Engineer: The target is a DUF2249 domain-containing protein from Pseudomonadota, with this sequence: MQEIDVRGLPPPEPFENIMRTLQKLPAEETLQVLIHREPFPLYEALRNSGYTWQANALEDGSFNILITRAA

The starting nanobody, numbered sequentially rather than by an antibody scheme, is: QLQLVESGGGLVQAGGSMRLSCAASGFSIYAELGWHRQAPGKQRELVAKIVLRVTDYDDSVKGRFTISRDNTKNTVYLQMNSLKVEDTAVYYCAARHFDDLRINDYWGQGTQVTVSS

In silico complex, binder last:
Amino acid sequence: MQEIDVRGLPPPEPFENIMRTLQKLPAEETLQVLIHREPFPLYEALRNSGYTWQANALEDGSFNILITRAA
Amino acid sequence: QLQLVESGGGLVQAGGSMRLSCAASGFSIYAELGWHRQAPGKQRELVAKIVLRVTDYDDSVKGRFTISRDNTKNTVYLQMNSLKVEDTAVYYCAARHFDDLRINDYWGQGTQVTVSS
């Protein structure tokens, strides 16, 4: 499992960092993302590019998102 | 500067083939690229789209049209085979740009495809 923290980065850096990391990630691995707000546009991009995810809100309003390739 | 430039349209007889190209300057490889078409008096409709390795087609063109993308040239193609008169339309290159806050859509100027019987 790889982890990245993109909190505090200006758009589009969180999105591009996530997608770049996913493209390099082995197919069986999970990417854990920490981001400072819920990134609804990311979810559409993930769906359309063959990924699935699980998002969990944290107490401080940030989100922890687990991303894997869809079967 | 983000720019979509189509080429390849024209007149073709039914049963024929045509290839459209769209140079997608300034768009990242993570942008969704695709083709829409609009026939006279009708709404613009999706024909095909591609994001990374995933493609999607309208049912009316499956098996006849193929979308492909060359990331080194940042260009998307639409190969149209077994053309029918009902494929006559203006074909628009389209891009959907994502970031973590918004989704923005961009359109080319369109290229006319006319299929004669």
């Amino acid at each position: 499992m790889q982890e990245i923290d993109v909190r505090g980065l200006p758009p589009p850096e969180p999105f591009e960092n996530i997608m770049r990391t996913l493209q390099k990630l082995p197919a069986e691995e999970t990417l854990q993302v920490l981001i400072h707000r819920e990134p609804f546009p990311l979810y559409e991009a993930l769906r359309n590019s063959g990924y699935t995810w699980q998002a969990n809100a944290l107490e401080d309003g940030s989100f922890n998102i687990l991303i894997t390739r869809a079967a | 500067q983000l720019q979509l430039v189509e080429s390849g349209g024209g007149l073709v007889q039914a049963g024929g083939s045509m290839r459209l190209s769209c140079a997608a300057s300034g768009f990242s490889i993570y942008a969704e690229l695709g083709w829409h078409r609009q026939a006279p008096g009708k709404q613009r409709e999706l024909v095909a789209k591609i994001v990374l390795r995933v493609t999607d087609y309208d049912d009316s063109v499956k098996g006849r049209f193929t979308i492909s993308r060359d990331n080194t040239k940042n260009t998307v193609y639409l190969q149209m085979n077994s053309l029918k008169v009902e494929d006559t339309a203006v074909y628009y290159c389209a891009a959907r740009h994502f970031d973590d806050l918004r989704i923005n859509d961009y359109w080319g100027q369109g290229t006319q495809v006319t299929v004669s019987s």

Analyst: All structures and outcomes here are predicted rather than measured, so real binding may differ.

Engineer: Is the nanobody with Y30F and R102H together a gain or a loss for binding?

Analyst: A predicted gain, and both edits carry forward. In CDR1, F30 still rests against the target's M19 and R20, but gives up the tyrosine's hydrogen bond to target Q23. In CDR3, position 102 only grazes target P41 before and after, while binder D100 gains contact with target F15. These contacts offer no clear explanation, and neither edit can be credited alone.

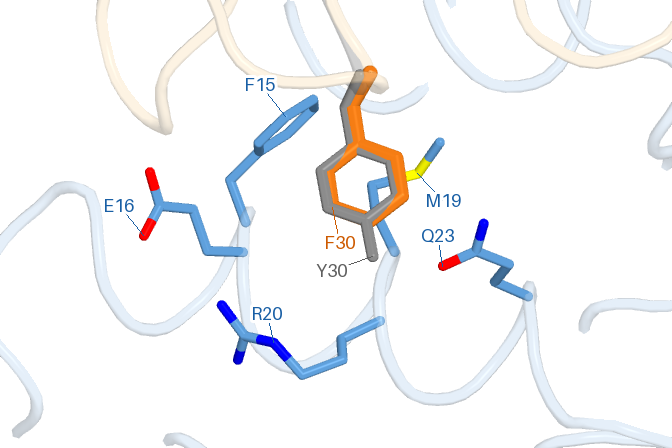
Binder edit Y30F, with the old side chain in gray, the new one in orange and target F15, E16, M19, R20 and Q23 in blue. Each close-up shows one of several predicted models, with close polar atoms joined by dashes; the description keeps to bonds found in a majority of the models.

Engineer: Does adding E32L make this a better binder?

Analyst: Yes, a far better one in the prediction, so E32L stays. The CDR1 glutamate hydrogen-bonds to target N48, which leucine merely brushes, and binder R53 now settles against target R69. Possibly that hydrogen bond does not repay the cost of drawing a charged group out of water, a cost leucine avoids.

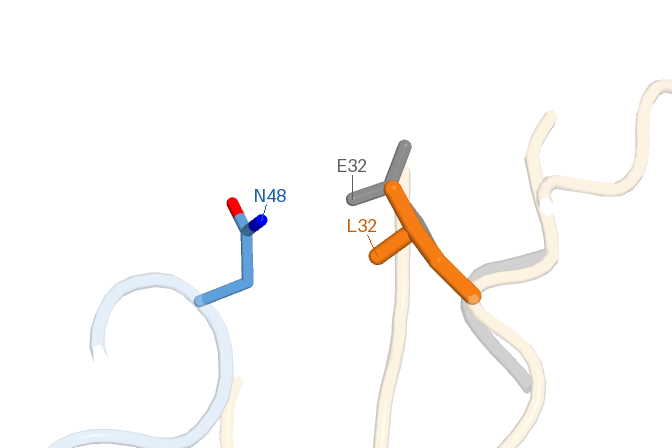
Binder edit E32L beside target N48.

Engineer: What does D99E do to affinity for the target?

Analyst: It reduces predicted affinity relative to the best design so far, so D99 stays. This CDR3 aspartate lightly touches target P12, F15 and P41, while glutamate grazes only P41. Binder L101 also loses target P11. The charge is unchanged, so the extra length may unsettle the loop.

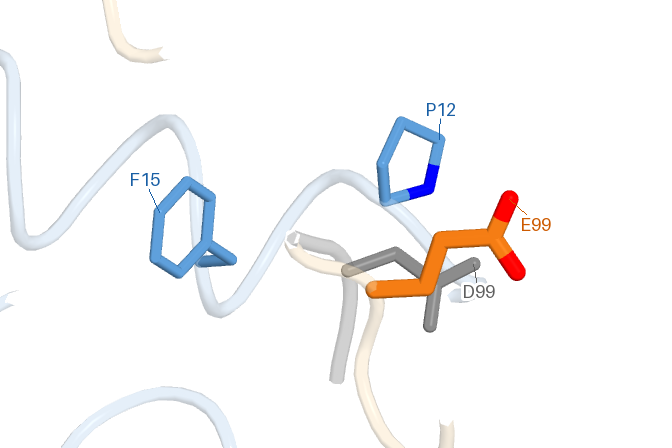
Binder edit D99E with target P12 and F15.

Engineer: Can I order D100F without worrying about losing binding?

Analyst: No, binding is expected to drop sharply, and the edit is discarded. In CDR3, D100 nestles against target P11, P12, P14 and F15 and hydrogen-bonds to the backbone of F15. Phenylalanine cannot make that bond and may be too bulky, though the prediction cannot place it reliably.

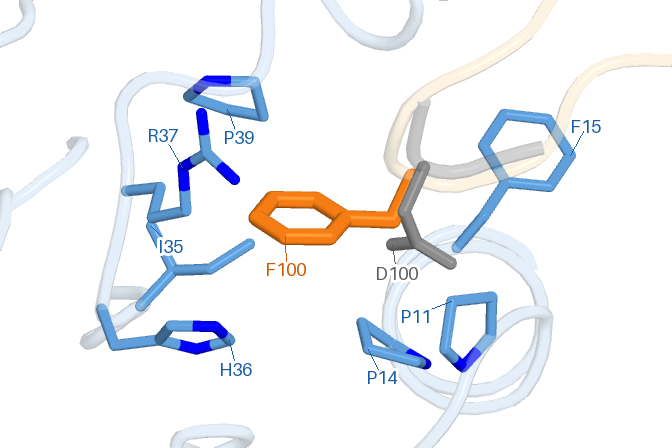
Binder edit D100F with target P11, P14, F15, I35 and P39.

Engineer: Is D100M a gain or a loss, in your view?

Analyst: A large predicted loss, so it is not kept. Methionine lies against target P14 and F15 and reaches I35, P39 and L42. However, the backbone hydrogen bond disappears, as does binder L101's contact with target P11. New hydrophobic contacts apparently cannot replace what aspartate provides.

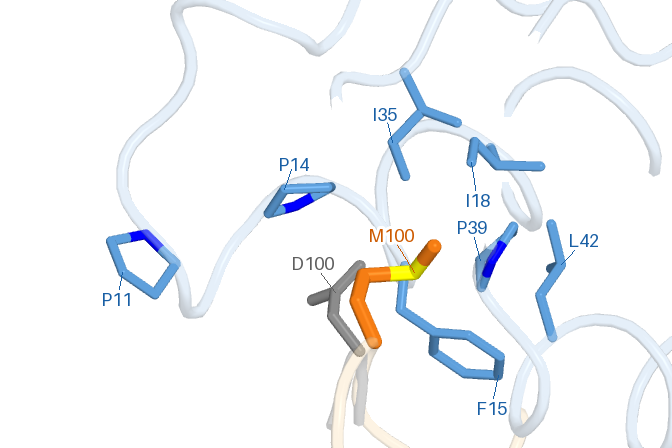
Binder edit D100M among target P14, F15, I35, P39 and L42.

Engineer: Does R53V make the nanobody a better binder?

Analyst: No, it is predicted to be far worse, and R53 remains. This CDR2 arginine lies against target R69 despite their shared positive charge, whereas valine finds no lasting contact. Arginines can stack their flat charged ends together, so the packing may be worth more than the repulsion costs.

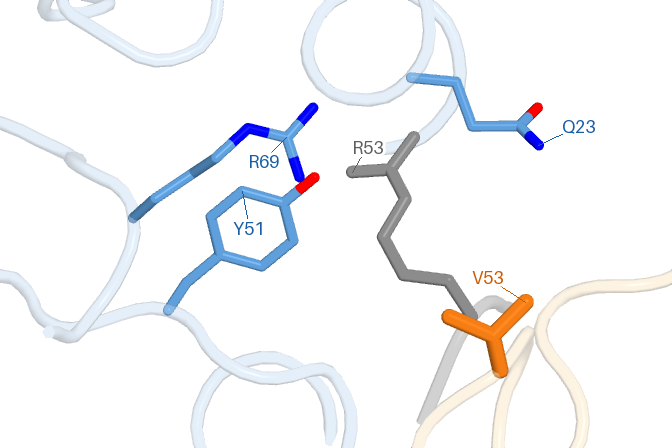
Binder edit R53V with target Q23, Y51 and R69.

Engineer: How does D100K affect affinity?

Analyst: It greatly reduces predicted affinity and is dropped. Lysine has no dependable modelled position, so its contacts are uncertain. The aspartate it replaces bonds to the target's F15 backbone near the start of a helix, where exposed amide groups tend to favor a negative charge. Lysine probably suits that setting poorly.

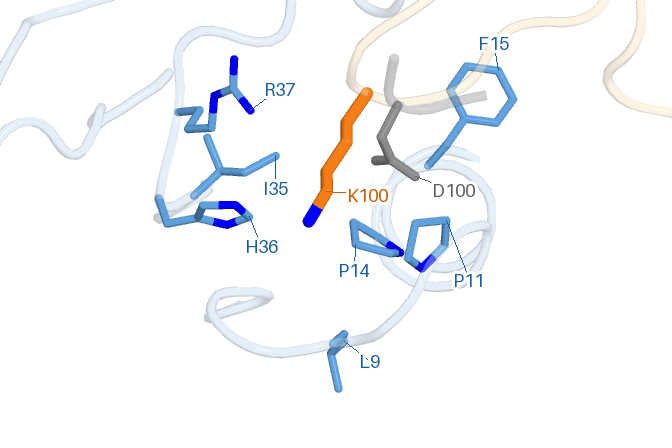
Binder edit D100K with target P11, P14, F15, I35 and R37.

Engineer: Can I use D100T without giving up binding?

Analyst: No, predicted binding falls steeply, so D100 stays. Threonine meets target P14, F15, I35 and P39 but lacks the bond to the F15 backbone. Since a small polar residue suffers along with phenylalanine, methionine and lysine, bulk alone is an unlikely explanation. The common thread seems to be losing aspartate's carboxylate.

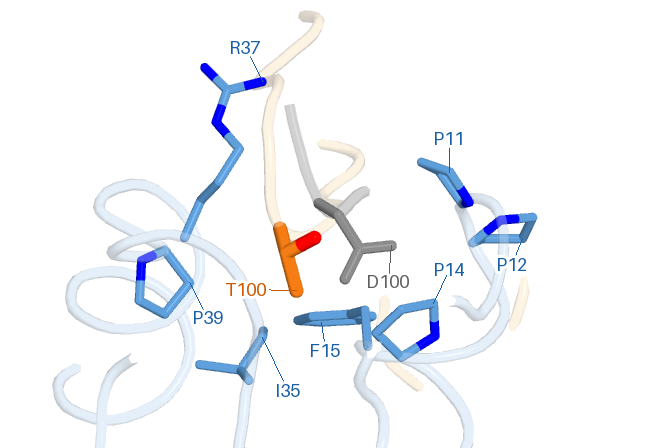
Binder edit D100T with target P14, F15, I35 and P39.

Engineer: Would you call F30L a gain or a loss?

Analyst: A loss in the prediction, so F30 is retained. Its ring lies across target F15, M19 and R20. Leucine keeps F15 and M19 but trades R20 for E16. Although binder V51 and L52 gain contacts, a broad ring may cover this target helix better than a branched side chain.

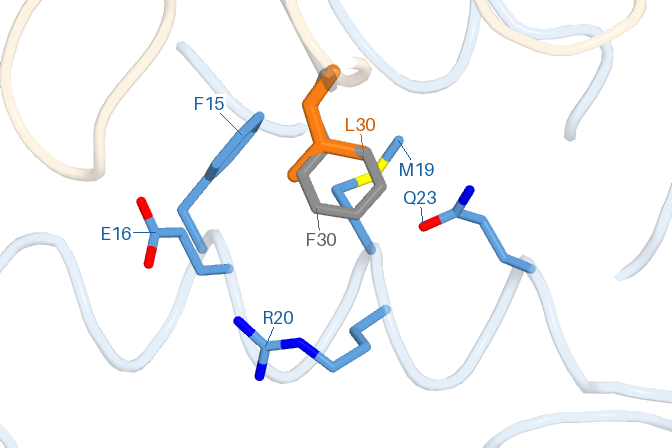
Binder edit F30L against target F15, E16, M19 and R20.

Engineer: Does I103D improve the binder?

Analyst: No, modelled binding is far worse, and the edit is left out. In CDR3, I103 sits against target P41 and E44. Aspartate gives up that packing and puts a negative charge near E44. Lost hydrophobic contact and repulsion probably both contribute.

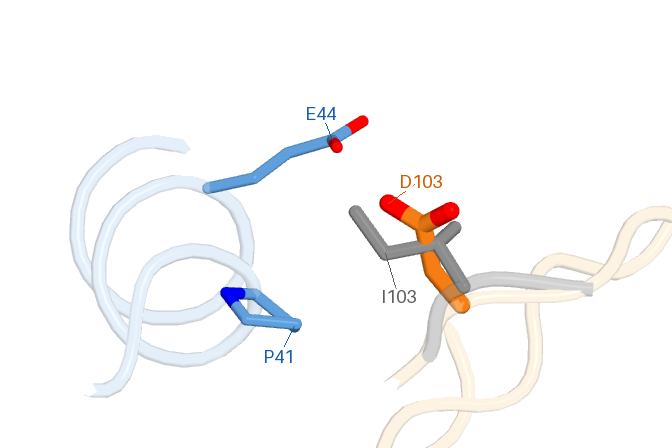
Binder edit I103D beside target P41 and E44.

Engineer: What does F98Y do to affinity?

Analyst: It leaves predicted affinity about the same, so the best design so far keeps F98. Either ring at this CDR3 position contacts target F15, E44 and A45. Tyrosine adds target P41 and hydrogen bonds to E44 and N48. Those bonds may only compensate for the ones these groups would otherwise make with water.

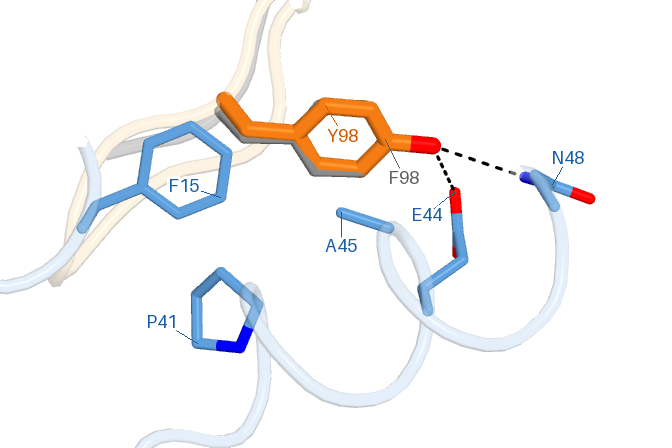
Binder edit F98Y with target F15, P41, E44, A45 and N48.

Engineer: Can I order F98S and expect binding to hold?

Analyst: No, a large drop is predicted, and F98 stays. Serine retains contact with target F15 but no longer reaches E44 or A45. Taken with the tyrosine trial, this suggests that the position needs a ring's bulk to fill the space between the target's helices.

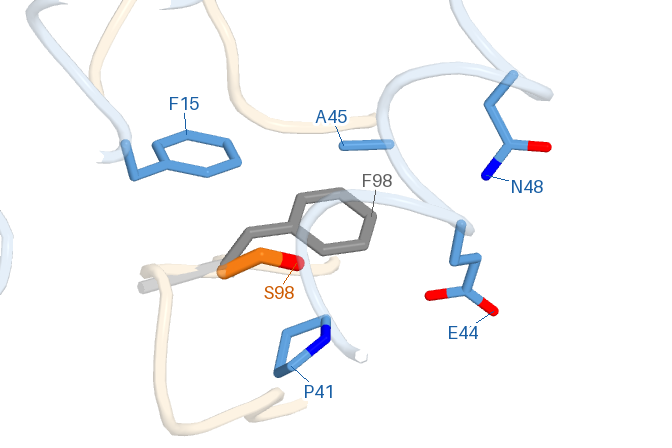
Binder edit F98S with target F15, E44 and A45.

Engineer: Are D99G and I103L together a gain or a loss?

Analyst: A large computed loss, so neither carries forward. G99 loses aspartate's light contacts, and L103 keeps target P41 but not E44. Nearby, binder D100 loses its packing and backbone bond with target F15, and binder L101 leaves target R37. A new hydrogen bond from binder S28 to target E16 does not appear to compensate. Glycine may loosen CDR3, or leucine may shift it, but this trial cannot separate the two.

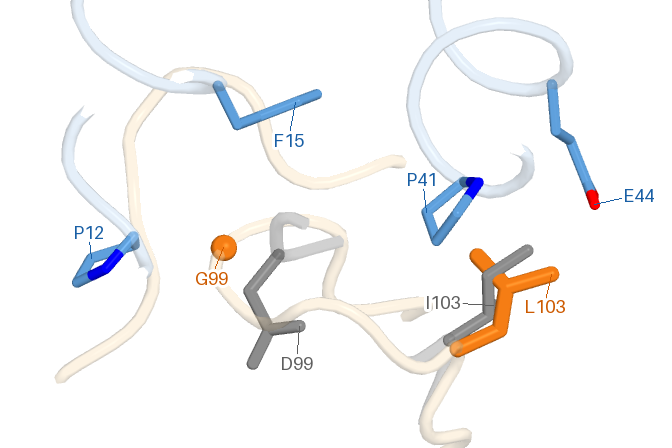
Binder edits D99G and I103L with target P12, F15, P41 and E44.

Engineer: Does V51M make it a better binder?

Analyst: Yes, predicted binding improves, and V51M joins the best design so far. In CDR2, valine contacts target N48, while methionine spans A45, N48 and S49. Binder L52 also gains target Q23 and S49, and binder F98 gains target P41, although binder D100 stops packing against target F15. The longer, flexible side chain seems to fit more fully along the helix.

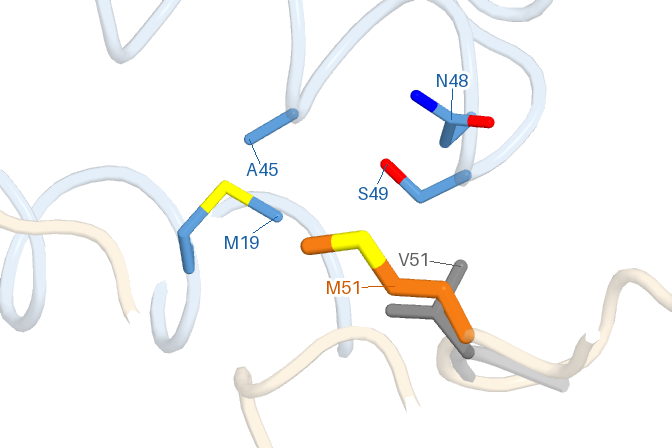
Binder edit V51M with target M19, A45, N48 and S49.

Engineer: What happens to affinity with V54T?

Analyst: It is predicted to stay about level, so V54 remains. This CDR2 valine rests on target S49. Threonine adds contact with target N48 and hydrogen bonds to the S49 and G50 backbone, but binder F30 and L52 both lose target Q23. The gains and losses may cancel.

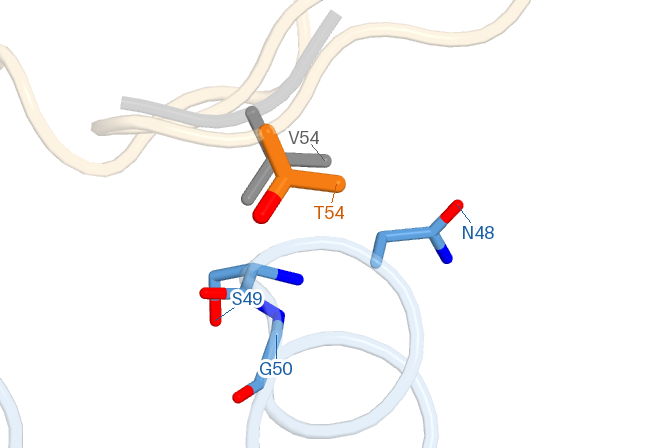
Binder edit V54T beside target N48, S49 and G50.

Engineer: Can I order L101Q without worrying about binding?

Analyst: Yes, binding is expected to hold steady, though the edit is not adopted. In CDR3, leucine leans on target P11 and R37. Glutamine loses P11 but keeps R37 and hydrogen-bonds to it, while binder I103 loses target E44. This looks like an even exchange of packing for a polar contact.

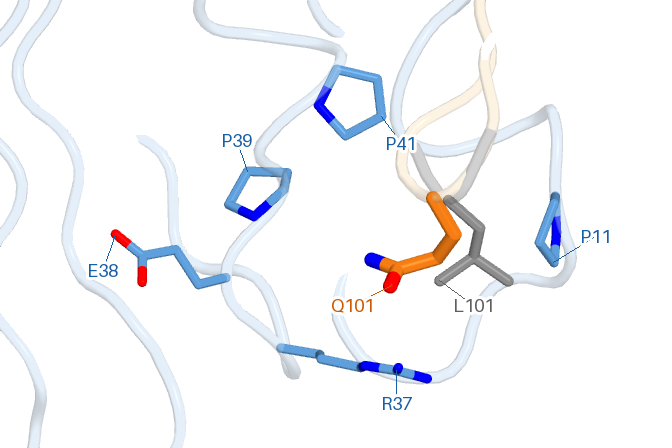
Binder edit L101Q with target P11 and R37.

Engineer: Is D99V a gain or a loss for binding?

Analyst: A predicted loss, so D99 is kept. Aspartate now sits against target P12, whereas valine only skims P11 and P41. Binder L101 loses target P11, and binder F30 and L52 lose target Q23. Since glutamate also fares worse, aspartate's combination of length and polarity may support the loop's shape.

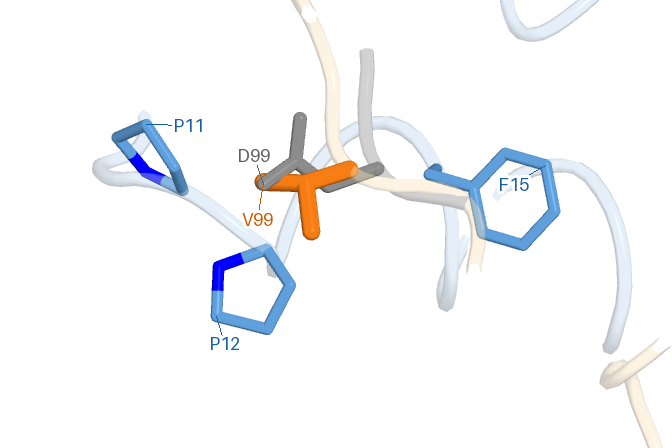
Binder edit D99V with target P11, P12 and F15.

Engineer: Which design is best overall?

Analyst: The one carrying Y30F, E32L, V51M and R102H, which is predicted to bind far better than the start and has a confidently modelled interface. Its sequence is: QLQLVESGGGLVQAGGSMRLSCAASGFSIFALLGWHRQAPGKQRELVAKIMLRVTDYDDSVKGRFTISRDNTKNTVYLQMNSLKVEDTAVYYCAARHFDDLHINDYWGQGTQVTVSS

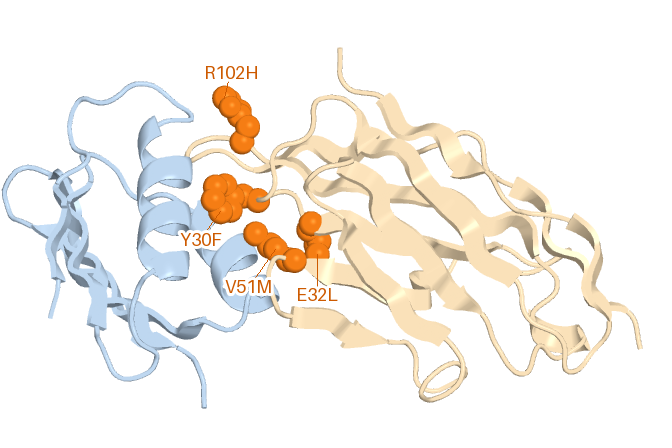
The whole final complex, with the target in pale blue, the binder in pale orange and the side chains that differ from the start as orange spheres.

Engineer: What does this target want from a binder?

Analyst: The predictions favor hydrophobic cover for its helices. That means an aromatic ring at binder position 98 against target F15, P41, E44 and A45, and phenylalanine over leucine at binder position 30, along target M19 and R20. It also means binder M51 across target A45, N48 and S49, binder I103 on target P41, and leucine rather than glutamate at binder position 32, beside target N48.

They also favor particular charged residues. Binder D100, by target P11 and P14, tolerates none of the replacements tried, and neighboring D99 is best left alone. Binder R53 lies against target R69 and hydrogen-bonds to target Y51 in the final design. Binder R96 forms a salt bridge with target E44, though no trial tests its worth.

There is room for polar alternatives in the binder, with T54, Y98 and Q101, but their extra hydrogen bonds bring no predicted gain. The predictions argue against shrinking the binder's rings at 30 and 98, placing a negative charge at 103 near target E44, or trading away binder D100 or R53 for a hydrophobic side chain.